# Substitutions in a helical minibinder against the V-type ATPase F subunit

The target is the F subunit of the vacuolar H+-transporting two-sector ATPase from Entomospira, possibly a single domain of it.

Target sequence: MQYYVIGGEDVVLGFHMAGVAGSAVHDEEEVKESFREALSRSDVSVILIEESMADLIRDDVDNYIFSHEFPLICEIPGTQGRDQSRPSLRDLAVRAMGVKI

Starting binder sequence: MSMADDIKKLLKAYEKAEKDGNIDDAREEVDKAAEEYKDDSDEAAKALKKLKRFVNTAGDNKELFLIFFENGFRDFILAYLKQ

The two are predicted to dock like this:
Amino acid sequence: MQYYVIGGEDVVLGFHMAGVAGSAVHDEEEVKESFREALSRSDVSVILIEESMADLIRDDVDNYIFSHEFPLICEIPGTQGRDQSRPSLRDLAVRAMGVKI
Amino acid sequence: MSMADDIKKLLKAYEKAEKDGNIDDAREEVDKAAEEYKDDSDEAAKALKKLKRFVNTAGDNKELFLIFFENGFRDFILAYLKQ
């Protein structure tokens, strides 16, 4: 089982120091290429992708998540922390409980 | 048990694990929820099975567990809300 990280240089460096392979990416084209490469690797069980990079290819990521079981795709915060435009986990859970109650 | 009840239990389990670092109880709650819907094929049930795979993949790494739990649980909630 191996991980593959896609993100900015600081994120990738941090994971590389922990022995996790990955690609530093800077724009939508590079993110798409890195995503395709990660998907082509048979030894990758989990793709770790920085939230801002996943947003550049959102349709590709979401289509893959809902049509495939492997590899797992995990969106991680960048070095500046979680994207504040995303609702918190608690906010989403409260909405789900409130809407159905 | 409804999926809304499962969401409530999973949120409590996540927040407790985040506070005290005990991820075993949280993994057990995920396992129970996934087993409840093991034969279902709707999007929320699929996302719940993925959440189980996420937390099992994290193993005993507490920090990785919390990141993976959050990601899988977010996907589960979003799938539930779309139904």

All structures and effects described here are computed by a structure prediction model; no binding has been measured.

## Helix 3 and helix 4 against the target's strands and I65/F66

The first design logs A4Q/F54W/E70D on the starting binder, and predicted affinity for the target worsens. In the starting binder, F54 on helix 3 packs against target L72 and C74, E70 on helix 4 forms a salt bridge with target R82 and packs on L89, and A4 on helix 1 only grazes M97 and K100. The model gives no reliable pose for the variant, so its contacts cannot explain the loss or divide it among the three substitutions. The starting binder remains the incumbent.

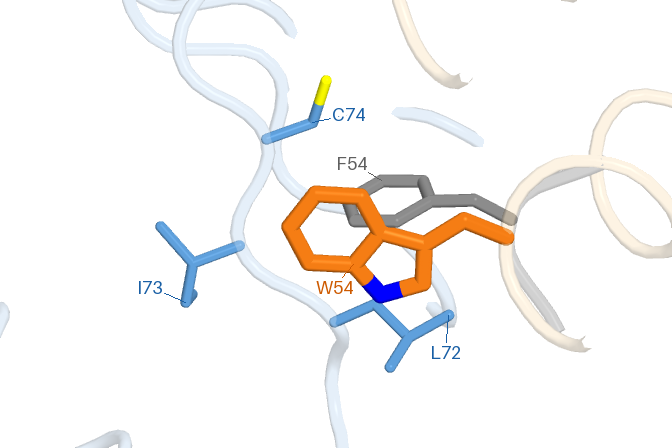
Close-up of F54W, with the old side chain in gray, the new one in orange and target residues L72, I73 and C74 in blue. The close-ups each come from a single predicted structure, whose polar contacts are dashed; only those that persist from model to model count as bonds in the text.

Predicted affinity for the target after A47Q/D75N is far higher. A47 on helix 3 has no steady contact beforehand, whereas Q47 hydrogen-bonds to the backbone of target I65 and packs on F66. On helix 4, D75 has only a marginal contact with I65, while N75 packs on both I65 and F66. Binder E43 also gains packing on F66, though L64 loses Y3. Uncharged amide side chains probably suit this mixed polar and hydrophobic patch, but the pair is not separated. Both substitutions carry forward in the new incumbent.

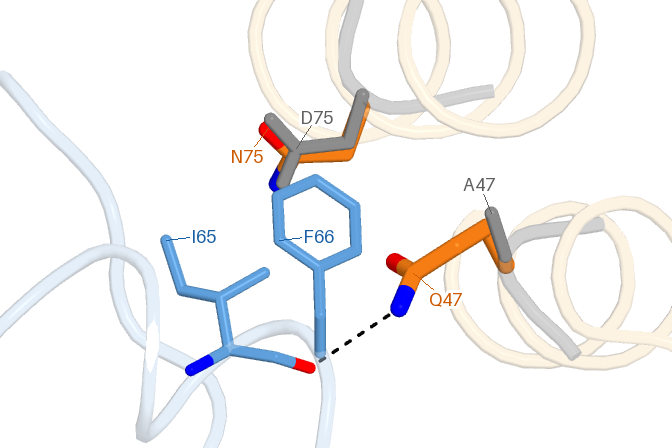
Close-up of D75N and A47Q beside target residues I65 and F66.

Assessed next, L11I/L78I is predicted to perform about like the incumbent. On helix 1, I11 keeps the packing of L11 on target R90 and A93 and adds L89. On helix 4, I78 packs on target F66 where L78 packs on L92. Leucine and isoleucine are similar in size and equally nonpolar, which may be why little changes. The incumbent stays as it is.

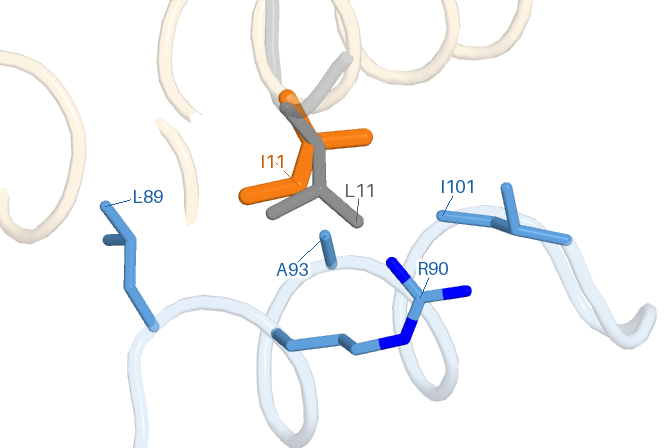
Close-up of L11I beside target residues L89, R90, A93 and I101.

With K38E/F54H/L81I swapped in, the binder is predicted to be weaker. Residue 38, in a loop, has no steady target contact in either form. F54 packs on target L72, I73 and C74; H54 keeps only L72. Near the end of helix 4, L81 packs on R95 and A96, and I81 keeps only A96. Binder R53 gains a salt bridge with target E69, while R74 loses its hydrogen bond to the P87 backbone and L78 loses L92. The reduced packing may contribute, but this design does not show which substitution matters. None is retained.

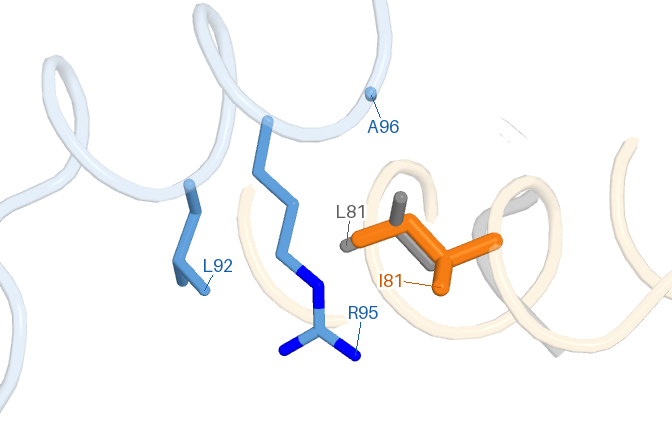
Close-up of L81I beside target residues L92, R95 and A96.

## The strand face around F68, F54 and K50

Introduced into the incumbent, E43K/F68Y produces a large predicted loss in binding to the target. E43 packs on target F66, and K43 has no steady contact. F68 on helix 4 packs on Y3, L48 and C74 in the target's strands; Y68 keeps C74, loses the other two and picks up V46. Tyrosine's added hydroxyl may fit poorly in such largely nonpolar surroundings, though the loss at position 43 could matter as much. Both positions revert.

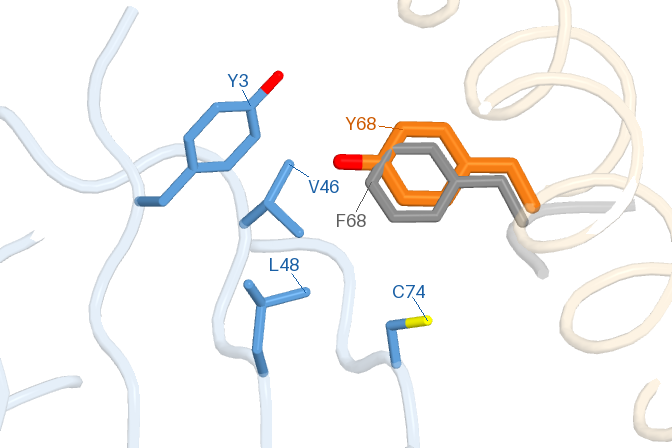
Close-up of F68Y beside target residues Y3, V46, L48 and C74.

Once F54H is made on its own, the interaction with the target is predicted to be weakened. Here the loss belongs to one substitution. H54 holds its packing on target L72 but gives up I73 and C74, and L78, away on helix 4, loses L92. Histidine is aromatic but more polar than phenylalanine, which probably makes it a poorer match for these strand residues. F54 stays.

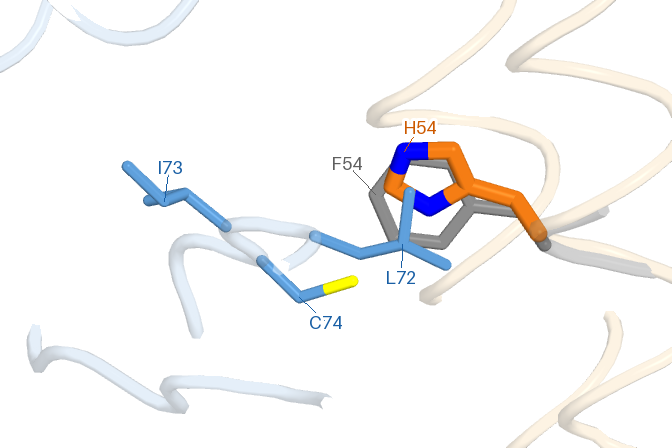
Close-up of F54H beside target residues L72, I73 and C74.

Logged next is K50Q/N75Y, and predicted affinity for the target worsens. K50 on helix 3 hydrogen-bonds to the backbone of target I65 and H68 and packs on E69 and L72. Q50 hydrogen-bonds to the E69 backbone instead and packs on E69 alone. Y75 still packs on I65 and F66 and gains a hydrogen bond to E75. Binder R53 gains a salt bridge with E69, and N71 trades packing on E75 for a hydrogen bond to the I73 backbone. Glutamine lacks lysine's positive charge, a possible handicap beside acidic E69, but the two substitutions are not separated. Neither is kept.

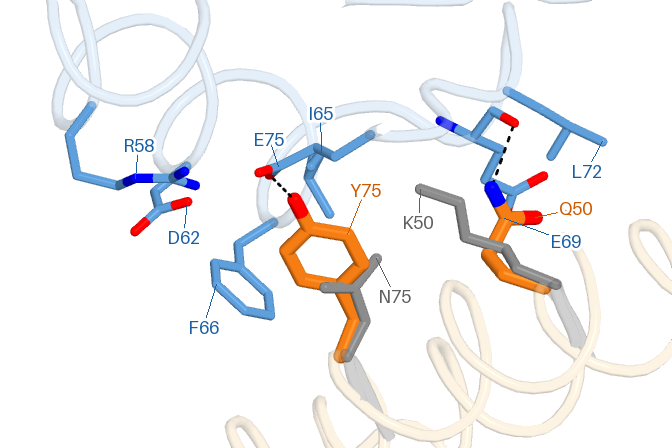
Close-up of N75Y and K50Q beside target residues R58, D62, I65, F66, E69, L72 and E75.

Predicted affinity for the target after R53F/F54I/K82V is reduced. R53 on helix 3 hydrogen-bonds to the backbone of target E69 and packs on L72; F53 packs on F70 and L72 without that bond. I54 packs on V46 and C74, giving up L72 and I73. Residue 82 has no steady contact before or after. T57 gains packing and hydrogen bonds with target Y3, while N71 loses E75 and N75 loses I65. A phenylalanine side chain cannot hydrogen-bond as arginine does, which may account for part of the loss. All three substitutions are dropped.

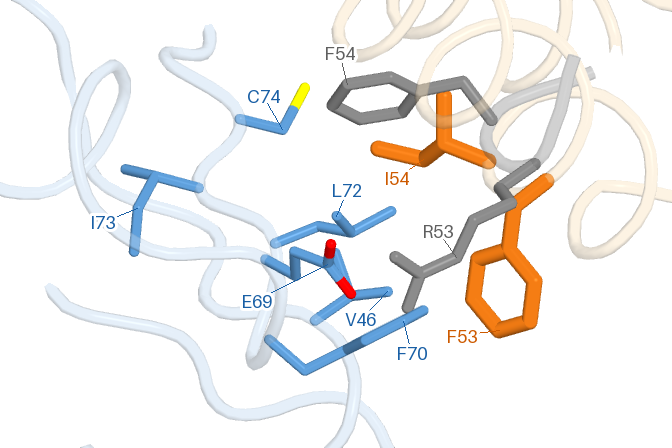
Close-up of R53F and F54I beside target residues V46, E69, F70, L72, I73 and C74.

Assessed together, F54S/E70A/I77V is predicted to fall far below the incumbent. S54 only grazes target L72. A70 loses both the salt bridge with R82 and firm packing on L89, and V77 on helix 4 keeps L92 but not A93. New packing of L11 on L89, L64 on Y3 and I67 on I76 does not offset this in the prediction. All three new side chains are smaller, so lost contact area is a likely factor, with no way to apportion it. The incumbent is unchanged.

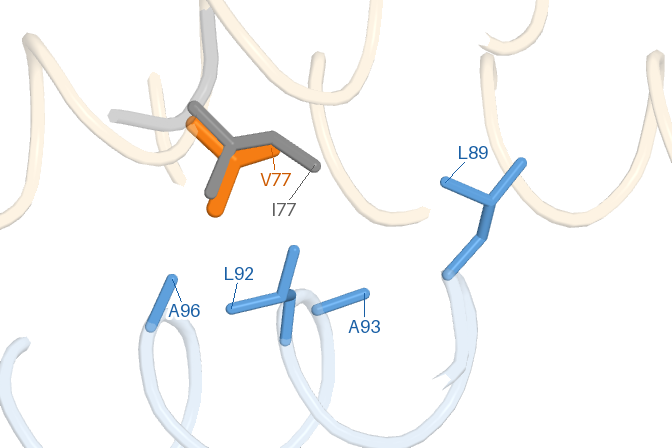
Close-up of I77V beside target residues L89, L92, A93 and A96.

## The I65/F66 side and the end of helix 4

With R53N/N75Y/L81Y swapped in, the binder is predicted to be far weaker. N53 keeps packing on target L72 but loses the hydrogen bond to the E69 backbone. Y75 packs on D62, I65 and F66 and hydrogen-bonds to R58, D62 and E75, while Y81 keeps the R95 and A96 contacts of L81. I7 gains M97, L11 exchanges A93 for L89, and L78 loses L92. Extra contacts at position 75 thus accompany a poorer prediction, and the contacts alone do not explain its size. None of the three is retained.

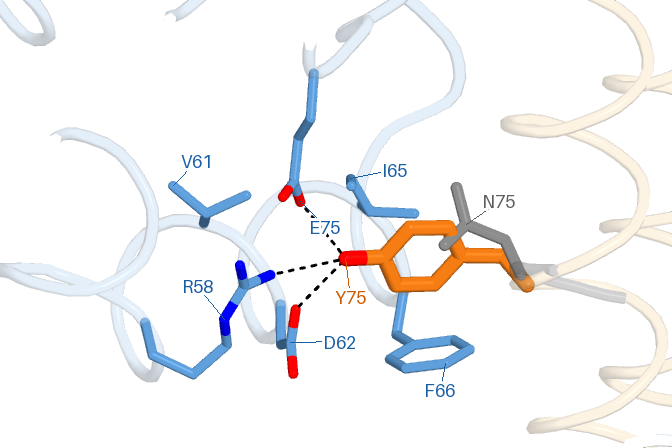
Close-up of N75Y beside target residues R58, V61, D62, I65, F66 and E75.

Introduced into the incumbent, Q47D/L81P produces a large predicted loss in binding to the target. Q47 supplies the hydrogen bond to the I65 backbone and packing on F66; L81 packs on R95 and A96. No dependable pose emerges for the variant, so the fate of these contacts is unknown. Proline tends to disrupt helices, which may be a factor at position 81, but aspartate at 47 is not tested separately. Both substitutions are discarded.

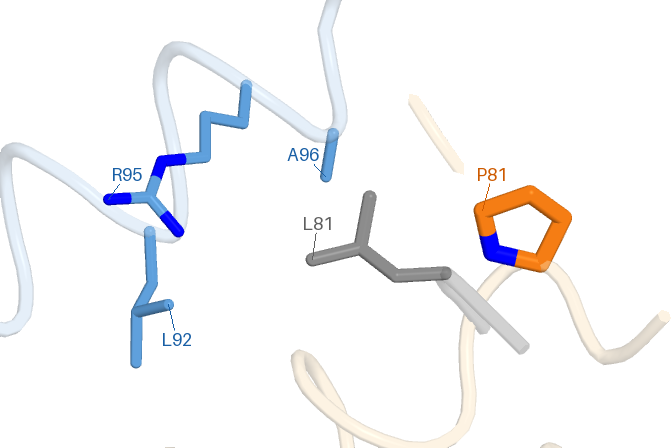
Close-up of L81P, laid onto the earlier design's pose, beside target residues L92, R95 and A96.

Once R53L/R74S/L81I is made, the interaction with the target is predicted to be weakened. L53 keeps packing on target L72 but loses the hydrogen bond to the E69 backbone. R74 on helix 4 hydrogen-bonds to the P87 backbone and packs on L92, despite lying near like-charged R86; S74 only grazes L89 and L92. I81 retains both R95 and A96. Serine is probably too short to replace arginine's contacts, though its share of the loss is unresolved. The incumbent stands.

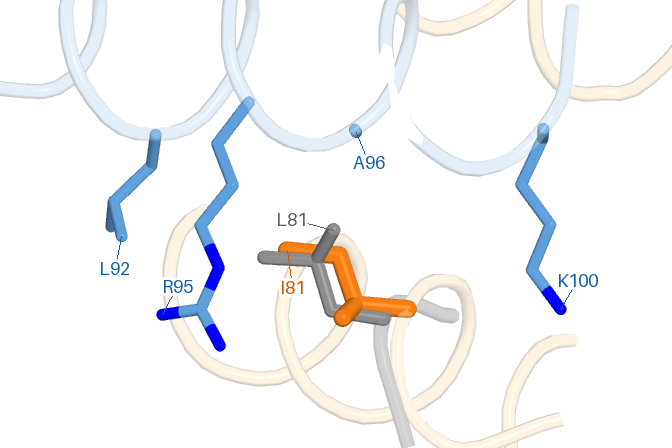
Close-up of L81I beside target residues L92, R95, A96 and K100.

The next design logs R53L/F73L/L78F, and predicted affinity for the target worsens. L53 packs on target F70 rather than L72 and again lacks the hydrogen bond to E69. On helix 4, L73 still packs on L89 and F78 still packs on L92, while L11 gains L89. Leucine's inability to hydrogen-bond through its side chain is a plausible cost at position 53, but the other two substitutions may also contribute. All three revert.

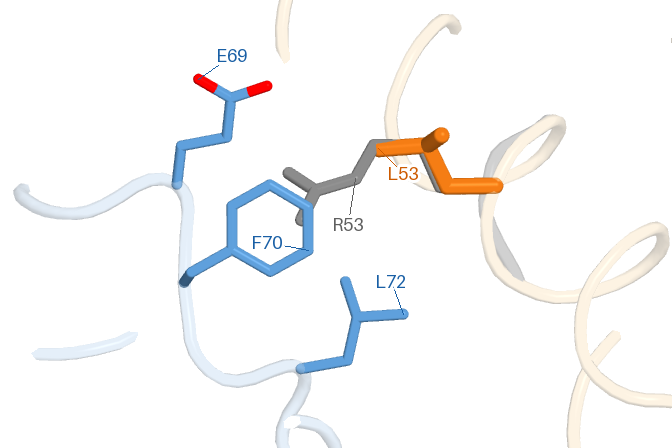
Close-up of R53L beside target residues E69, F70 and L72.

Predicted affinity for the target after N75R, a single substitution, is reduced. R75 keeps packing on target I65, loses F66 and gains a hydrogen bond to the I73 backbone. Binder R53 also gains a salt bridge with E69. Arginine's bulk and charge may suit the I65/F66 patch less well than a compact, neutral amide. N75 is kept.

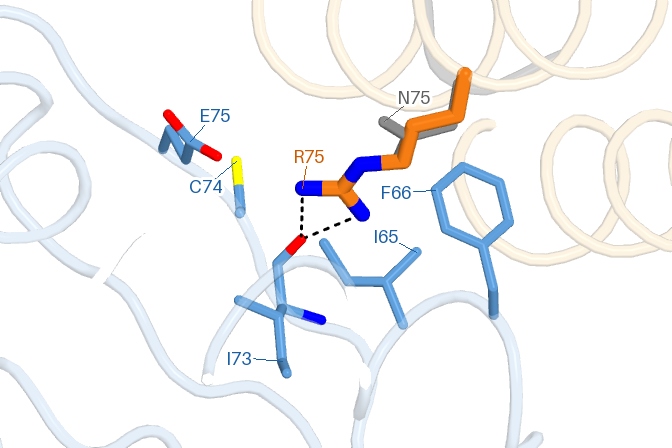
Close-up of N75R beside target residues I65, F66, I73, C74 and E75.

## Helix 4 from residue 67 to 81, and F54 opposite

Assessed alone, L81K is predicted to outperform the incumbent. K81 keeps packing on target A96 but loses R95. I7 gains M97 and L11 exchanges A93 for L89, while R74 loses its hydrogen bond to P87 and L78 loses L92. This tally does not explain the gain; a charged side chain may simply be better suited to the end of the helix if it is exposed to water. K81 carries forward.

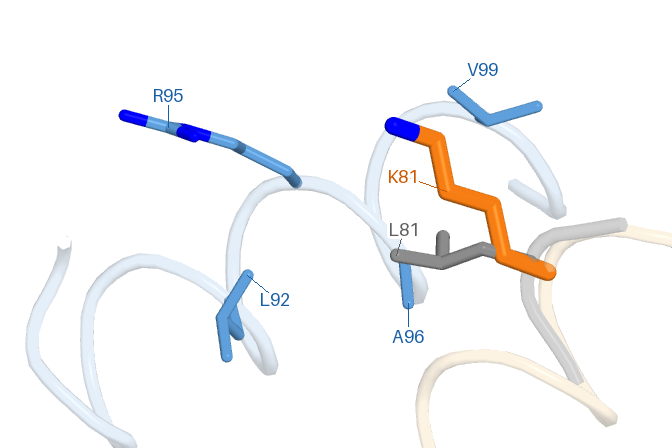
Close-up of L81K beside target residues L92, R95, A96 and V99.

With E43Q/I67L/E70D swapped in, the binder is predicted to be stronger again. Q43 keeps packing on target F66 and adds a hydrogen bond to its backbone. L67 on helix 4 packs on C74, where I67 only skims C74, E75 and I76. D70 exchanges the salt bridge with R82 for one with R86 and still packs on L89. R74 packs on R86 and L89 and regains its hydrogen bond to the P87 backbone. The added polar and nonpolar contacts plausibly help, without singling out any substitution. All three carry forward.

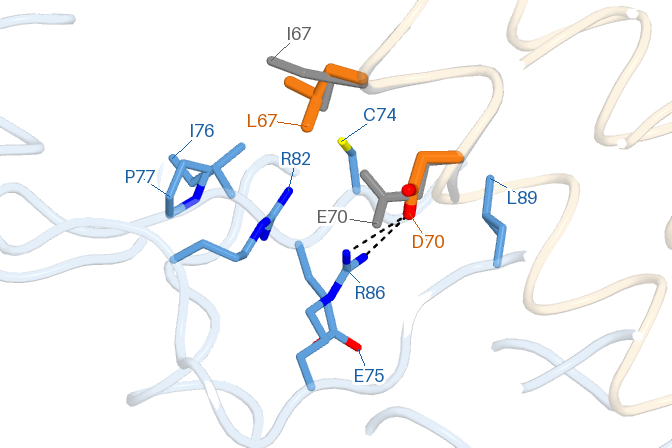
Close-up of I67L and E70D beside target residues C74, E75, I76, P77, R82, R86 and L89.

Introduced into this incumbent, F54Q produces a large predicted loss in binding to the target. It is the only change. Q54 keeps packing on target L72 but loses I73, while N71 gains E75. A polar, non-aromatic side chain is probably a poor replacement for phenylalanine beside these strand residues. F54 is restored.

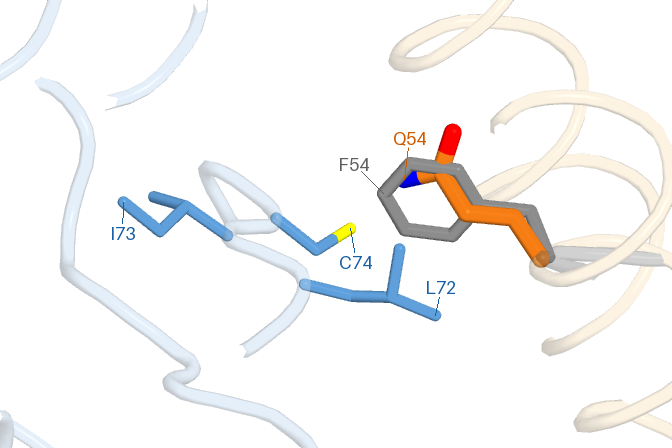
Close-up of F54Q beside target residues L72, I73 and C74.

## What this target wants from a binder

The best design overall is the starting binder carrying E43Q/A47Q/I67L/E70D/D75N/L81K, predicted to bind far more strongly than the start.

Final binder sequence: MSMADDIKKLLKAYEKAEKDGNIDDAREEVDKAAEEYKDDSDQAAKQLKKLKRFVNTAGDNKELFLLFFDNGFRNFILAYKKQ

The predictions favor a phenylalanine at position 54, facing target L72 and I73. Histidine and glutamine each lower predicted affinity on their own, and tryptophan, isoleucine and serine appear only in losing combinations. F68 covers Y3, V46, L48 and C74; its one replacement, tyrosine, loses alongside E43K.

Near I65 and F66, the predictions favor neutral amides: Q43, Q47 and N75. Arginine at 75 is unfavorable by itself, and tyrosine there loses in two combinations. Neighboring K50 and R53 are best left as they are, since they reach the backbone around I65, H68 and E69, although their replacements are never tested alone.

Along helix 4, an acid at position 70 can pair with R82 or R86. Aspartate occurs in both a losing and a winning combination, so its own value is uncertain. R74 appears worth keeping for its contacts with P87 and L92. Lysine at 81 is favored on its own, whereas isoleucine, tyrosine and proline appear only in losing combinations. Positions 11 and 78 tolerate isoleucine when changed together.

What to avoid, on these predictions, is a polar replacement for F54, a bulky or charged one for N75, and any assumption that more contacts mean tighter binding.

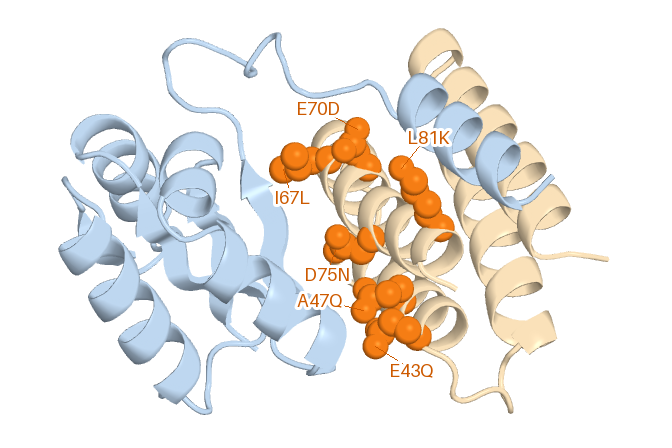
The whole final complex, with the target in pale blue, the binder in pale orange and the side chains that differ from the start as orange spheres.